# Fitting a nanobody to the helical face of an HPt domain

A surface that mixes oily and charged side chains poses a double problem. A binder must shield the nonpolar patches from water without burying nearby charges that have no partner. The site considered here, a helical face of a bacterial HPt domain-containing protein, is such a surface. All structures and outcomes below come from computer prediction, not from experiment.

Target sequence: MITDNDMPQGKKIIIRVDSDLEDLIPGFLENRRRDITAIFEALERSDYDYIAGTGHTMKGVGGGYGFDAITDIGGSIEAAAQQKDPVKIKHCLDELSNYLQCIEIVFEPG

Starting nanobody: QVQLVESGGGLVQVGGSLRLSCVVSGSIDGIYIMGWYRQAPGKRREMVADILNPDFTRYAGSVKGRFTISRDNAKKTSYLQMNNVKPEDTGVYYCRLLYIGSYWGQGTQVTVSS

Co-folded model of the target and the binder:
Amino acid sequence: MITDNDMPQGKKIIIRVDSDLEDLIPGFLENRRRDITAIFEALERSDYDYIAGTGHTMKGVGGGYGFDAITDIGGSIEAAAQQKDPVKIKHCLDELSNYLQCIEIVFEPG
Amino acid sequence: QVQLVESGGGLVQVGGSLRLSCVVSGSIDGIYIMGWYRQAPGKRREMVADILNPDFTRYAGSVKGRFTISRDNAKKTSYLQMNNVKPEDTGVYYCRLLYIGSYWGQGTQVTVSS
Repeated sequence: MITDNDMPQGKKIIIRVDSDLEDLIPGFLENRRRDITAIFEALERSDYDYIAGTGHTMKGVGGGYGFDAITDIGGSIEAAAQQKDPVKIKHCLDELSNYLQCIEIVFEPG
Repeated sequence: QVQLVESGGGLVQVGGSLRLSCVVSGSIDGIYIMGWYRQAPGKRREMVADILNPDFTRYAGSVKGRFTISRDNAKKTSYLQMNNVKPEDTGVYYCRLLYIGSYWGQGTQVTVSS
């Protein structure tokens, strides 16, 4: 897992995605960014059910687009929300944010 | 203990520009979101913009293309560059920090004169 403290400047994670999915990827990634903000707001109101549900959805959709790290982070968010652990949830959001900043999408024919 | 200090508010003519700043004092670490909200007289507080990082910014539709949010992580500061201001941009502008919970500044007045 790459964090801001340990990440080399300019390093990118290449994600190769079937070009048939190209139209869906920007929305998928934007939804993950919105999830970060939504989870921060849910933490403010202690809505761990919302956070767990969001983590569960993230876990379920990540692998379908080739984003295995999103699947793993989603599972970690779900588990942390079930434990009502806001510090661990914030750590997971940091991981997600760093991942989304480091990926580079390459579309390839199927 | 976390505190937010806004600056840069004031009087600006229609079509002009103004830059708001918000500095976070106190100890924070890891991920946080900085944002700007505003409240016009007789209206509810509304989101203007927020920023997690340069690749993730959000804007209210009414300010898109005219306002730019940015942040300097080393200074723990967010900036709201307000260009081509309109009378409807008048209001009290509040800095918000989303961390574990929310923190708010005391607000800075922006008045757009015609």

Residues are numbered sequentially along each chain, without an antibody numbering scheme. On the target, nonpolar I36, F40 and L93 lie among charged residues such as R33, E41, E44, K90 and D94. The nanobody meets them with its three loops, CDR1, CDR2 and CDR3. Each step mutates the current lead, initially the starting nanobody, and is judged against it.

## The acidic edge and the CDR1 contacts

Step 1 makes R96P at the base of CDR3, and the modelled interaction gets much weaker. The arginine forms salt bridges with target E41 and E44, whereas the proline variant has no reliable docked position. Proline removes the positive charge and restricts the backbone, and either could be responsible.

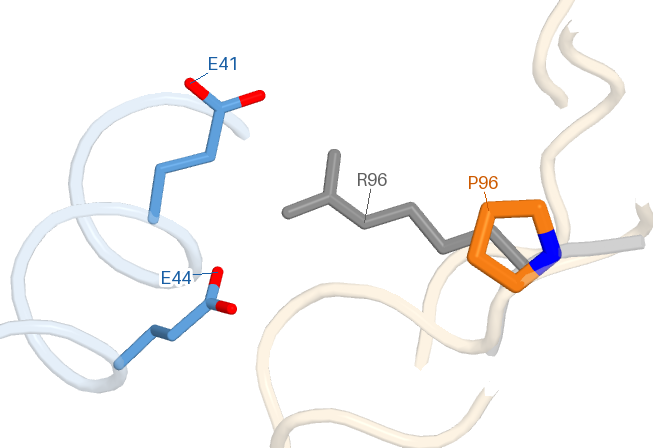
R96P overlaid on the earlier pose beside target E41 and E44, with the old side chain gray, the new one orange and target residues blue. In every panel, a dashed line is a polar contact in that particular model; a bond that most other predictions lack is treated as absent in the text.

In step 2, the CDR1 mutation I33K is predicted to impair binding severely. Isoleucine rests against target T37 and F40; with lysine, no dependable complex emerges. The likely difficulty is placing a charged group where a branched hydrocarbon covered an aromatic ring.

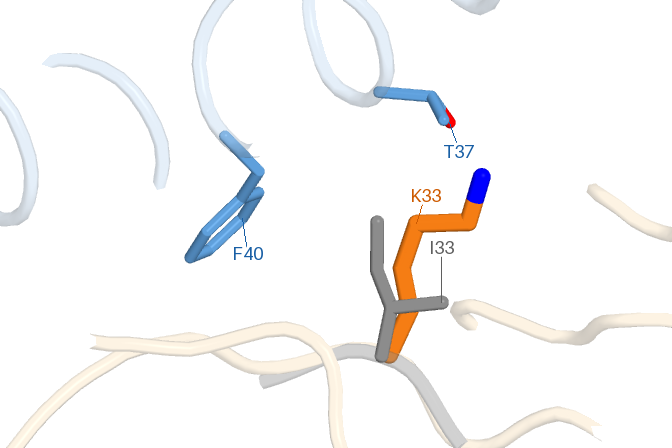
I33K laid onto the earlier pose, with target T37 and F40.

Step 3 tries I31V, also in CDR1, and comes out ahead in the prediction. Isoleucine lies against target F40, K90, L93 and D94. Valine, shorter by a carbon, packs against F40, L93, D94 and S97, while its backbone hydrogen-bonds to K90 and D94. Elsewhere, binder F56 reaches target E30 and binder N53 leaves Q101. The smaller side chain may let the loop settle close enough for its backbone to engage. I31V is carried forward.

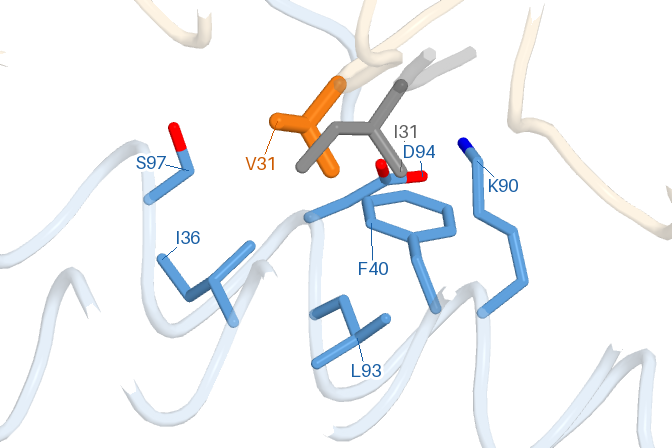
I31V among target I36, F40, K90, L93, D94 and S97.

Step 4 combines G30W and V31M in CDR1 with L98I in CDR3, and falls far behind in the prediction. In the current lead, G30 only grazes target K90 and D94, V31 sits as just described, and L98 leans on F40. The variant cannot be placed with confidence. Extra bulk may crowd CDR1, but the individual effects cannot be separated.

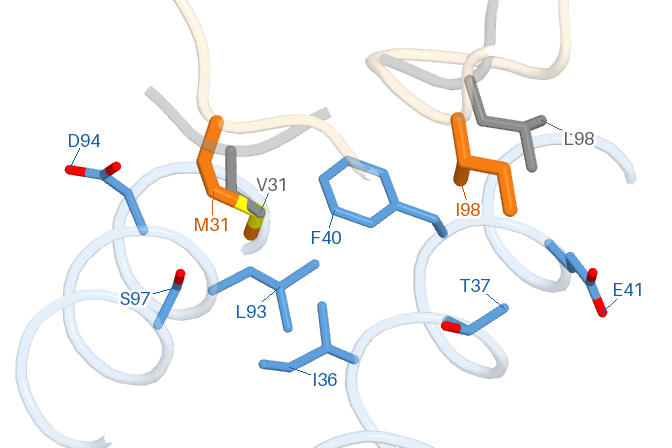
V31M and L98I near target I36, F40, E41, L93 and D94.

With V31I and I33Q in CDR1 and F56L in CDR2, step 5 greatly weakens the modelled interaction. No trustworthy pose remains. The mutations undo step 3, put a polar amide where isoleucine meets target T37 and F40, and remove a ring lying along E30, R33 and R34. Since the starting nanobody docks with I31, that reversion alone is an unlikely explanation.

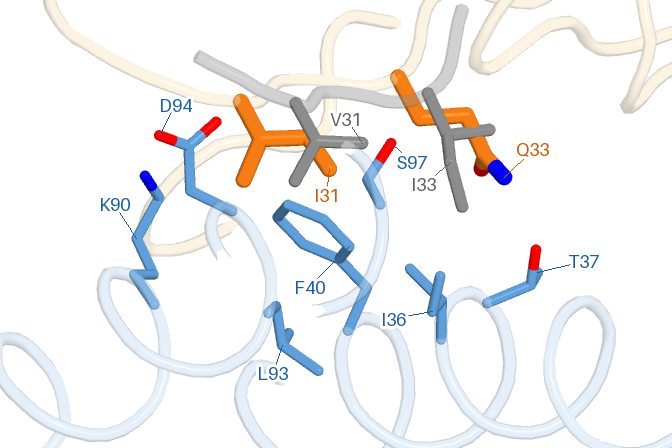
V31I and I33Q with target T37, F40, K90, L93 and D94.

## CDR2 and the neighbouring helices

Step 6 introduces N53S in CDR2, which is predicted to improve binding. Although N53 hydrogen-bonds to target S97 in the starting design, it has no steady contact in the current lead, and neither does serine. The only new feature brings binder D29 close to target D94, a pairing of like charges. The contacts therefore do not explain the gain. N53S is retained.

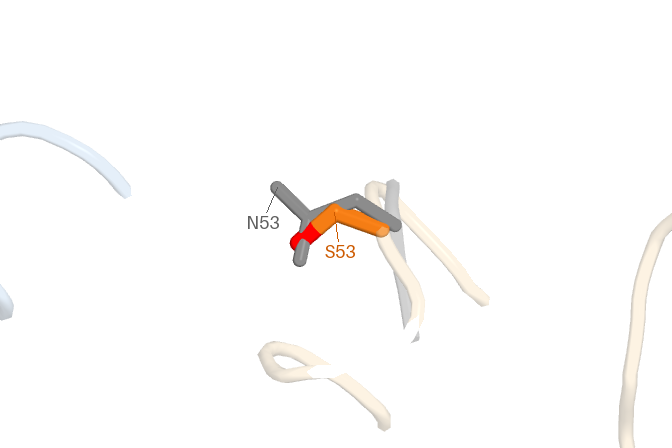
N53S, with no target residue near enough to be drawn.

Step 7 brings together P54I and T57P in CDR2 and I100L in CDR3, and the modelled interaction gets stronger. P54 has no lasting contact, but I54 packs against target S97, L100 and Q101. Position 57 stays clear of the target before and after, and the binder's new L100 keeps the contact with K90 while giving up V87. Binder V31 trades packing on D94 for I36, L52 gains F40, and S102 packs less against E44.

The added nonpolar surface at position 54 is a plausible source of the gain, though this step does not isolate it. All three mutations enter the current lead.

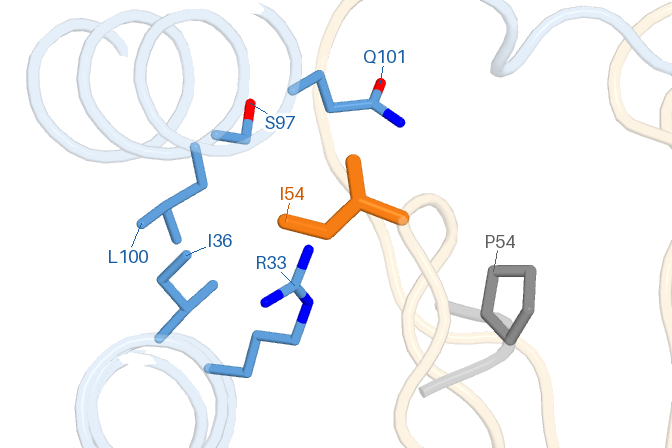
P54I near target S97, L100 and Q101, with the old binder laid onto the new pose.

In step 8, L52P and I54V in CDR2, together with L98T in CDR3, are predicted to impair binding greatly. Binder L52 spans target R33, I36 and F40, but proline reaches only T37. V54 touches I36 in place of S97, L100 and Q101. T98 keeps F40 but lacks the leucine's contacts with E41 and E44. Binder V31, I33 and F56 also lose contacts, although I33 picks up E41. Together, the shorter side chains probably leave the face poorly covered.

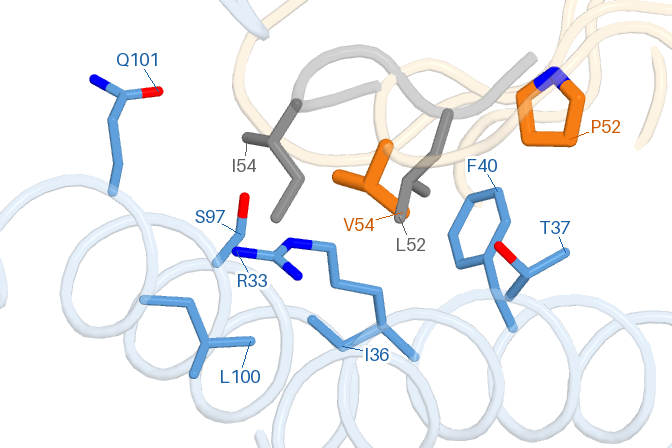
I54V and L52P with target I36, T37, F40, S97, L100 and Q101.

## Aromatic positions and the CDR3 rim

Step 9 makes Y32L in CDR1, and the modelled interaction becomes much weaker. Tyrosine and leucine both merely brush target F40, so direct contact explains little. However, binder V31 loses I36 and L52 loses F40, while D29 moves away from D94. The ring may help position the neighbouring residues that do the packing.

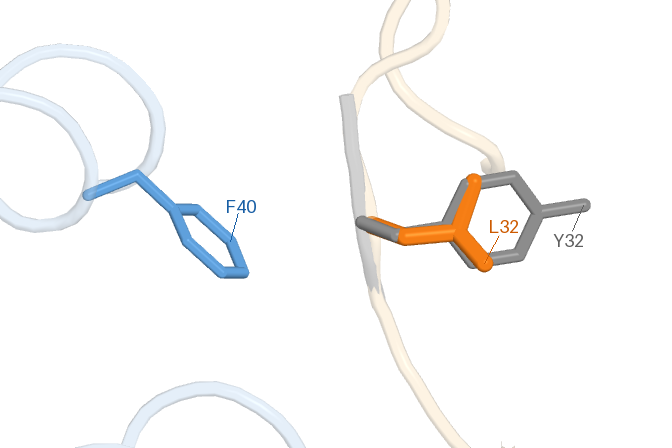
Y32L beside target F40.

Step 10 tests F56L by itself, and it finishes far behind in the prediction. In CDR2, phenylalanine stretches along target E30, R33, R34 and T37. Leucine keeps only R33 of these, adding a backbone hydrogen bond to it and a contact with target L100. A broad, flat ring seems better suited to lying across the hydrocarbon portions of these polar side chains. This mutation could also account for much of the loss in step 5.

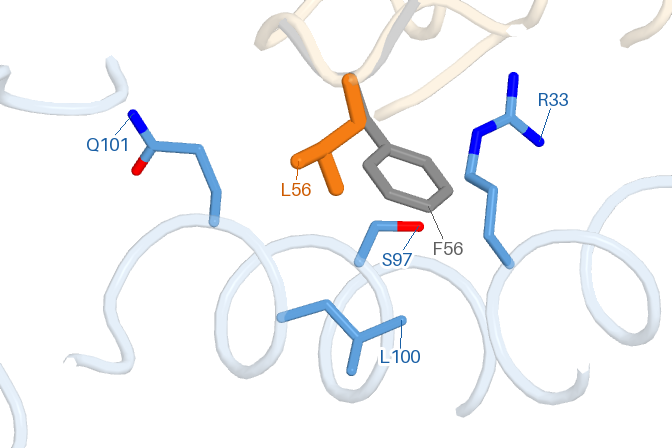
F56L near target R33 and L100, with the old binder laid onto the new pose.

For step 11, the mutation is S102Y in CDR3, and predicted binding is impaired. Serine hydrogen-bonds to target E44, whereas tyrosine just packs against it. Binder V31 also loses I36 and S97 while gaining packing on K90, and D29 leaves D94. A compact hydroxyl side chain appears to suit this carboxylate better than a bulky ring does.

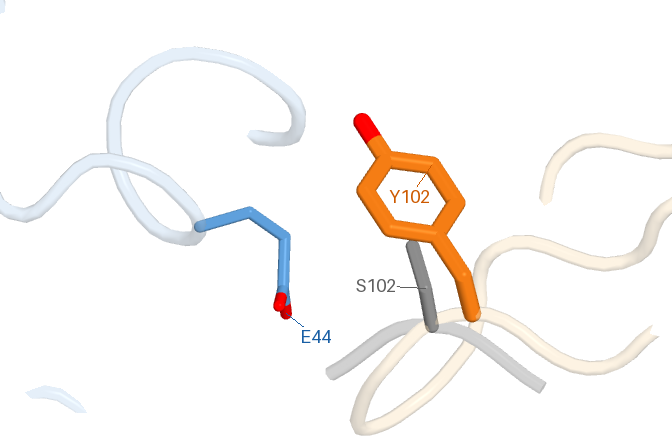
S102Y next to target E44.

Step 12 pairs I54L in CDR2 with R96P and Y99F in CDR3, and the modelled interaction weakens sharply. The current lead uses these positions to cover target S97, L100 and Q101, form a salt bridge with E44, and pack on K90, respectively. The variant has no convincing pose. Because R96P alone has that effect in step 1, little can be concluded about the other two mutations.

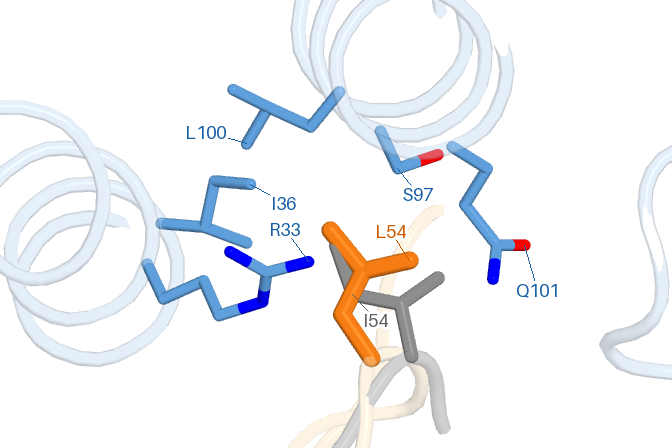
I54L overlaid on the earlier pose, with target S97, L100 and Q101.

Step 13 makes Y32F in CDR1 and leaves predicted binding essentially unchanged. Phenylalanine skims target F40 as tyrosine does, and binder S102 adds a backbone hydrogen bond to E44. Read alongside step 9, this suggests that the ring matters and its hydroxyl is dispensable. The current lead keeps Y32.

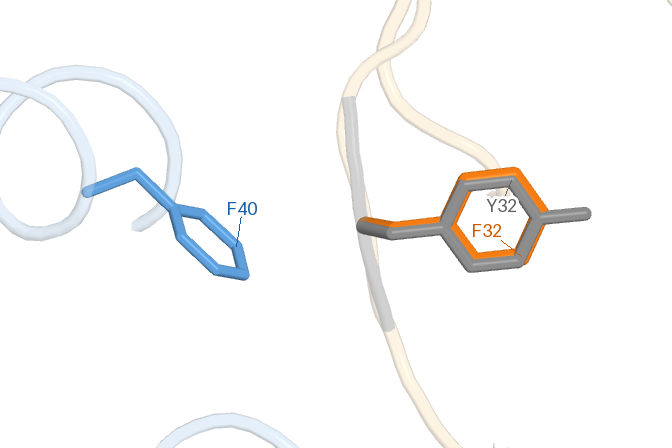
Y32F beside target F40.

## The span from CDR1 to CDR2

Step 14 changes CDR2 with S53H, F56S and R58Y, and comes out far behind in the prediction. S53 has no steady partner, but F56 covers target E30, R33, R34 and T37, and R58 forms a salt bridge with E41. With both the ring at 56 and the charge at 58 gone, the model finds no secure placement. The loss agrees with step 10 but cannot be assigned to any one mutation.

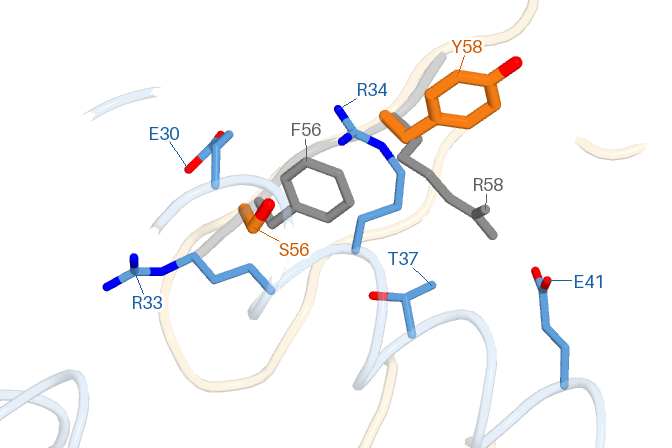
F56S and R58Y laid onto the earlier pose, with target E30, R33, R34, T37 and E41.

In step 15, D29S in CDR1 with I54P and R58S in CDR2 makes the modelled interaction weaker. S29 preserves the backbone hydrogen bond to target K90 and removes the like-charge pairing with D94. However, P54 gives up the packing on S97, L100 and Q101, and S58 gives up the salt bridge to E41. The pose shifts: binder R96 takes up E41, V31 exchanges I36 for D94, and L52 loses F40. Any benefit from relieving the repulsion is apparently outweighed.

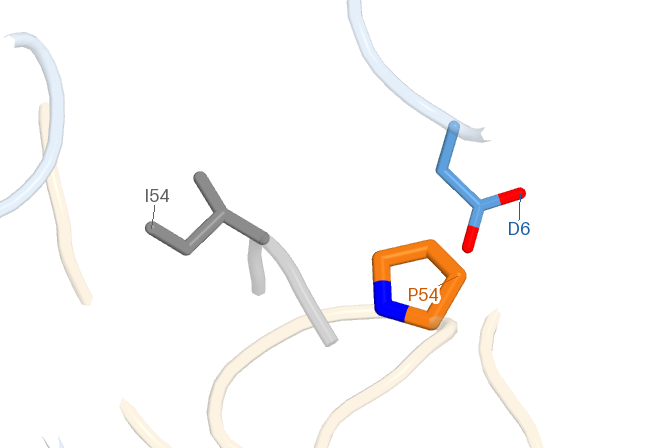
I54P with target D6, the old binder being laid onto the new pose.

Step 16 combines I33L in CDR1 with L52Y and F56M in CDR2, and is predicted to impair binding heavily. In the current lead, these positions cover a continuous stretch of target helix from E30 to F40. The variant yields no reliable complex. Its replacements remain largely hydrophobic, which suggests that shape matters too, though their separate contributions are unknown.

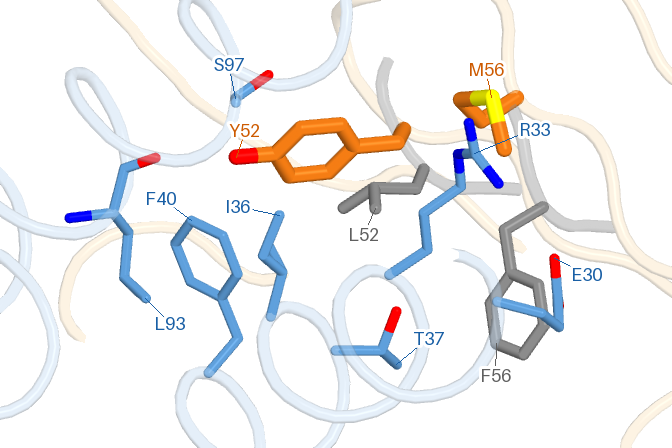
L52Y and F56M near target E30, R33, I36, T37 and F40.

## What this surface asks of a binder

The best design overall is the one from step 7, carrying I31V, N53S, P54I, T57P and I100L. Its interface is modelled with confidence, and its predicted binding is far stronger than that of the starting nanobody.

Final nanobody: QVQLVESGGGLVQVGGSLRLSCVVSGSIDGVYIMGWYRQAPGKRREMVADILSIDFPRYAGSVKGRFTISRDNAKKTSYLQMNNVKPEDTGVYYCRLLYLGSYWGQGTQVTVSS

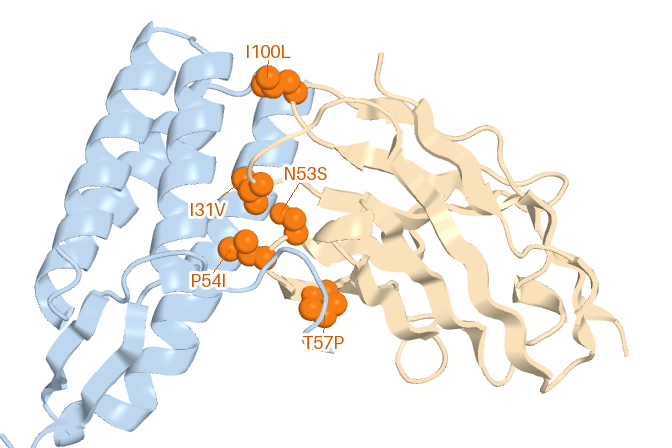
The final complex, with the target pale blue, the binder pale orange and side chains that differ from the start as orange spheres.

The predictions favor closely fitted aliphatic side chains around target F40. Binder position 31 prefers valine to isoleucine, with its backbone bonding to target K90 and D94. Binder I33, L52 and L98 complete the cover, and I54 extends it to target S97, L100 and Q101. The evidence for positions 52, 54 and 98 comes only from combined mutations.

They also favor aromatic rings at binder position 56, along the target helix around R33, and at position 32, where tyrosine or phenylalanine may support the loop. At the acidic edge, the favored design offers binder R58 to target E41, and R96 and a small hydrogen-bonding S102 to E44. Binder Y99 and L100 lie against target K90, and serine is preferred to asparagine at 53 for reasons the contacts do not reveal.

The predictions argue against lysine at binder position 33, proline at 96, leucine in place of the ring at 32 or 56, and tyrosine at 102. Like charges remain between binder D29 and target D94, and between binder D50 and target E41; whether removing either alone would improve predicted binding is untested.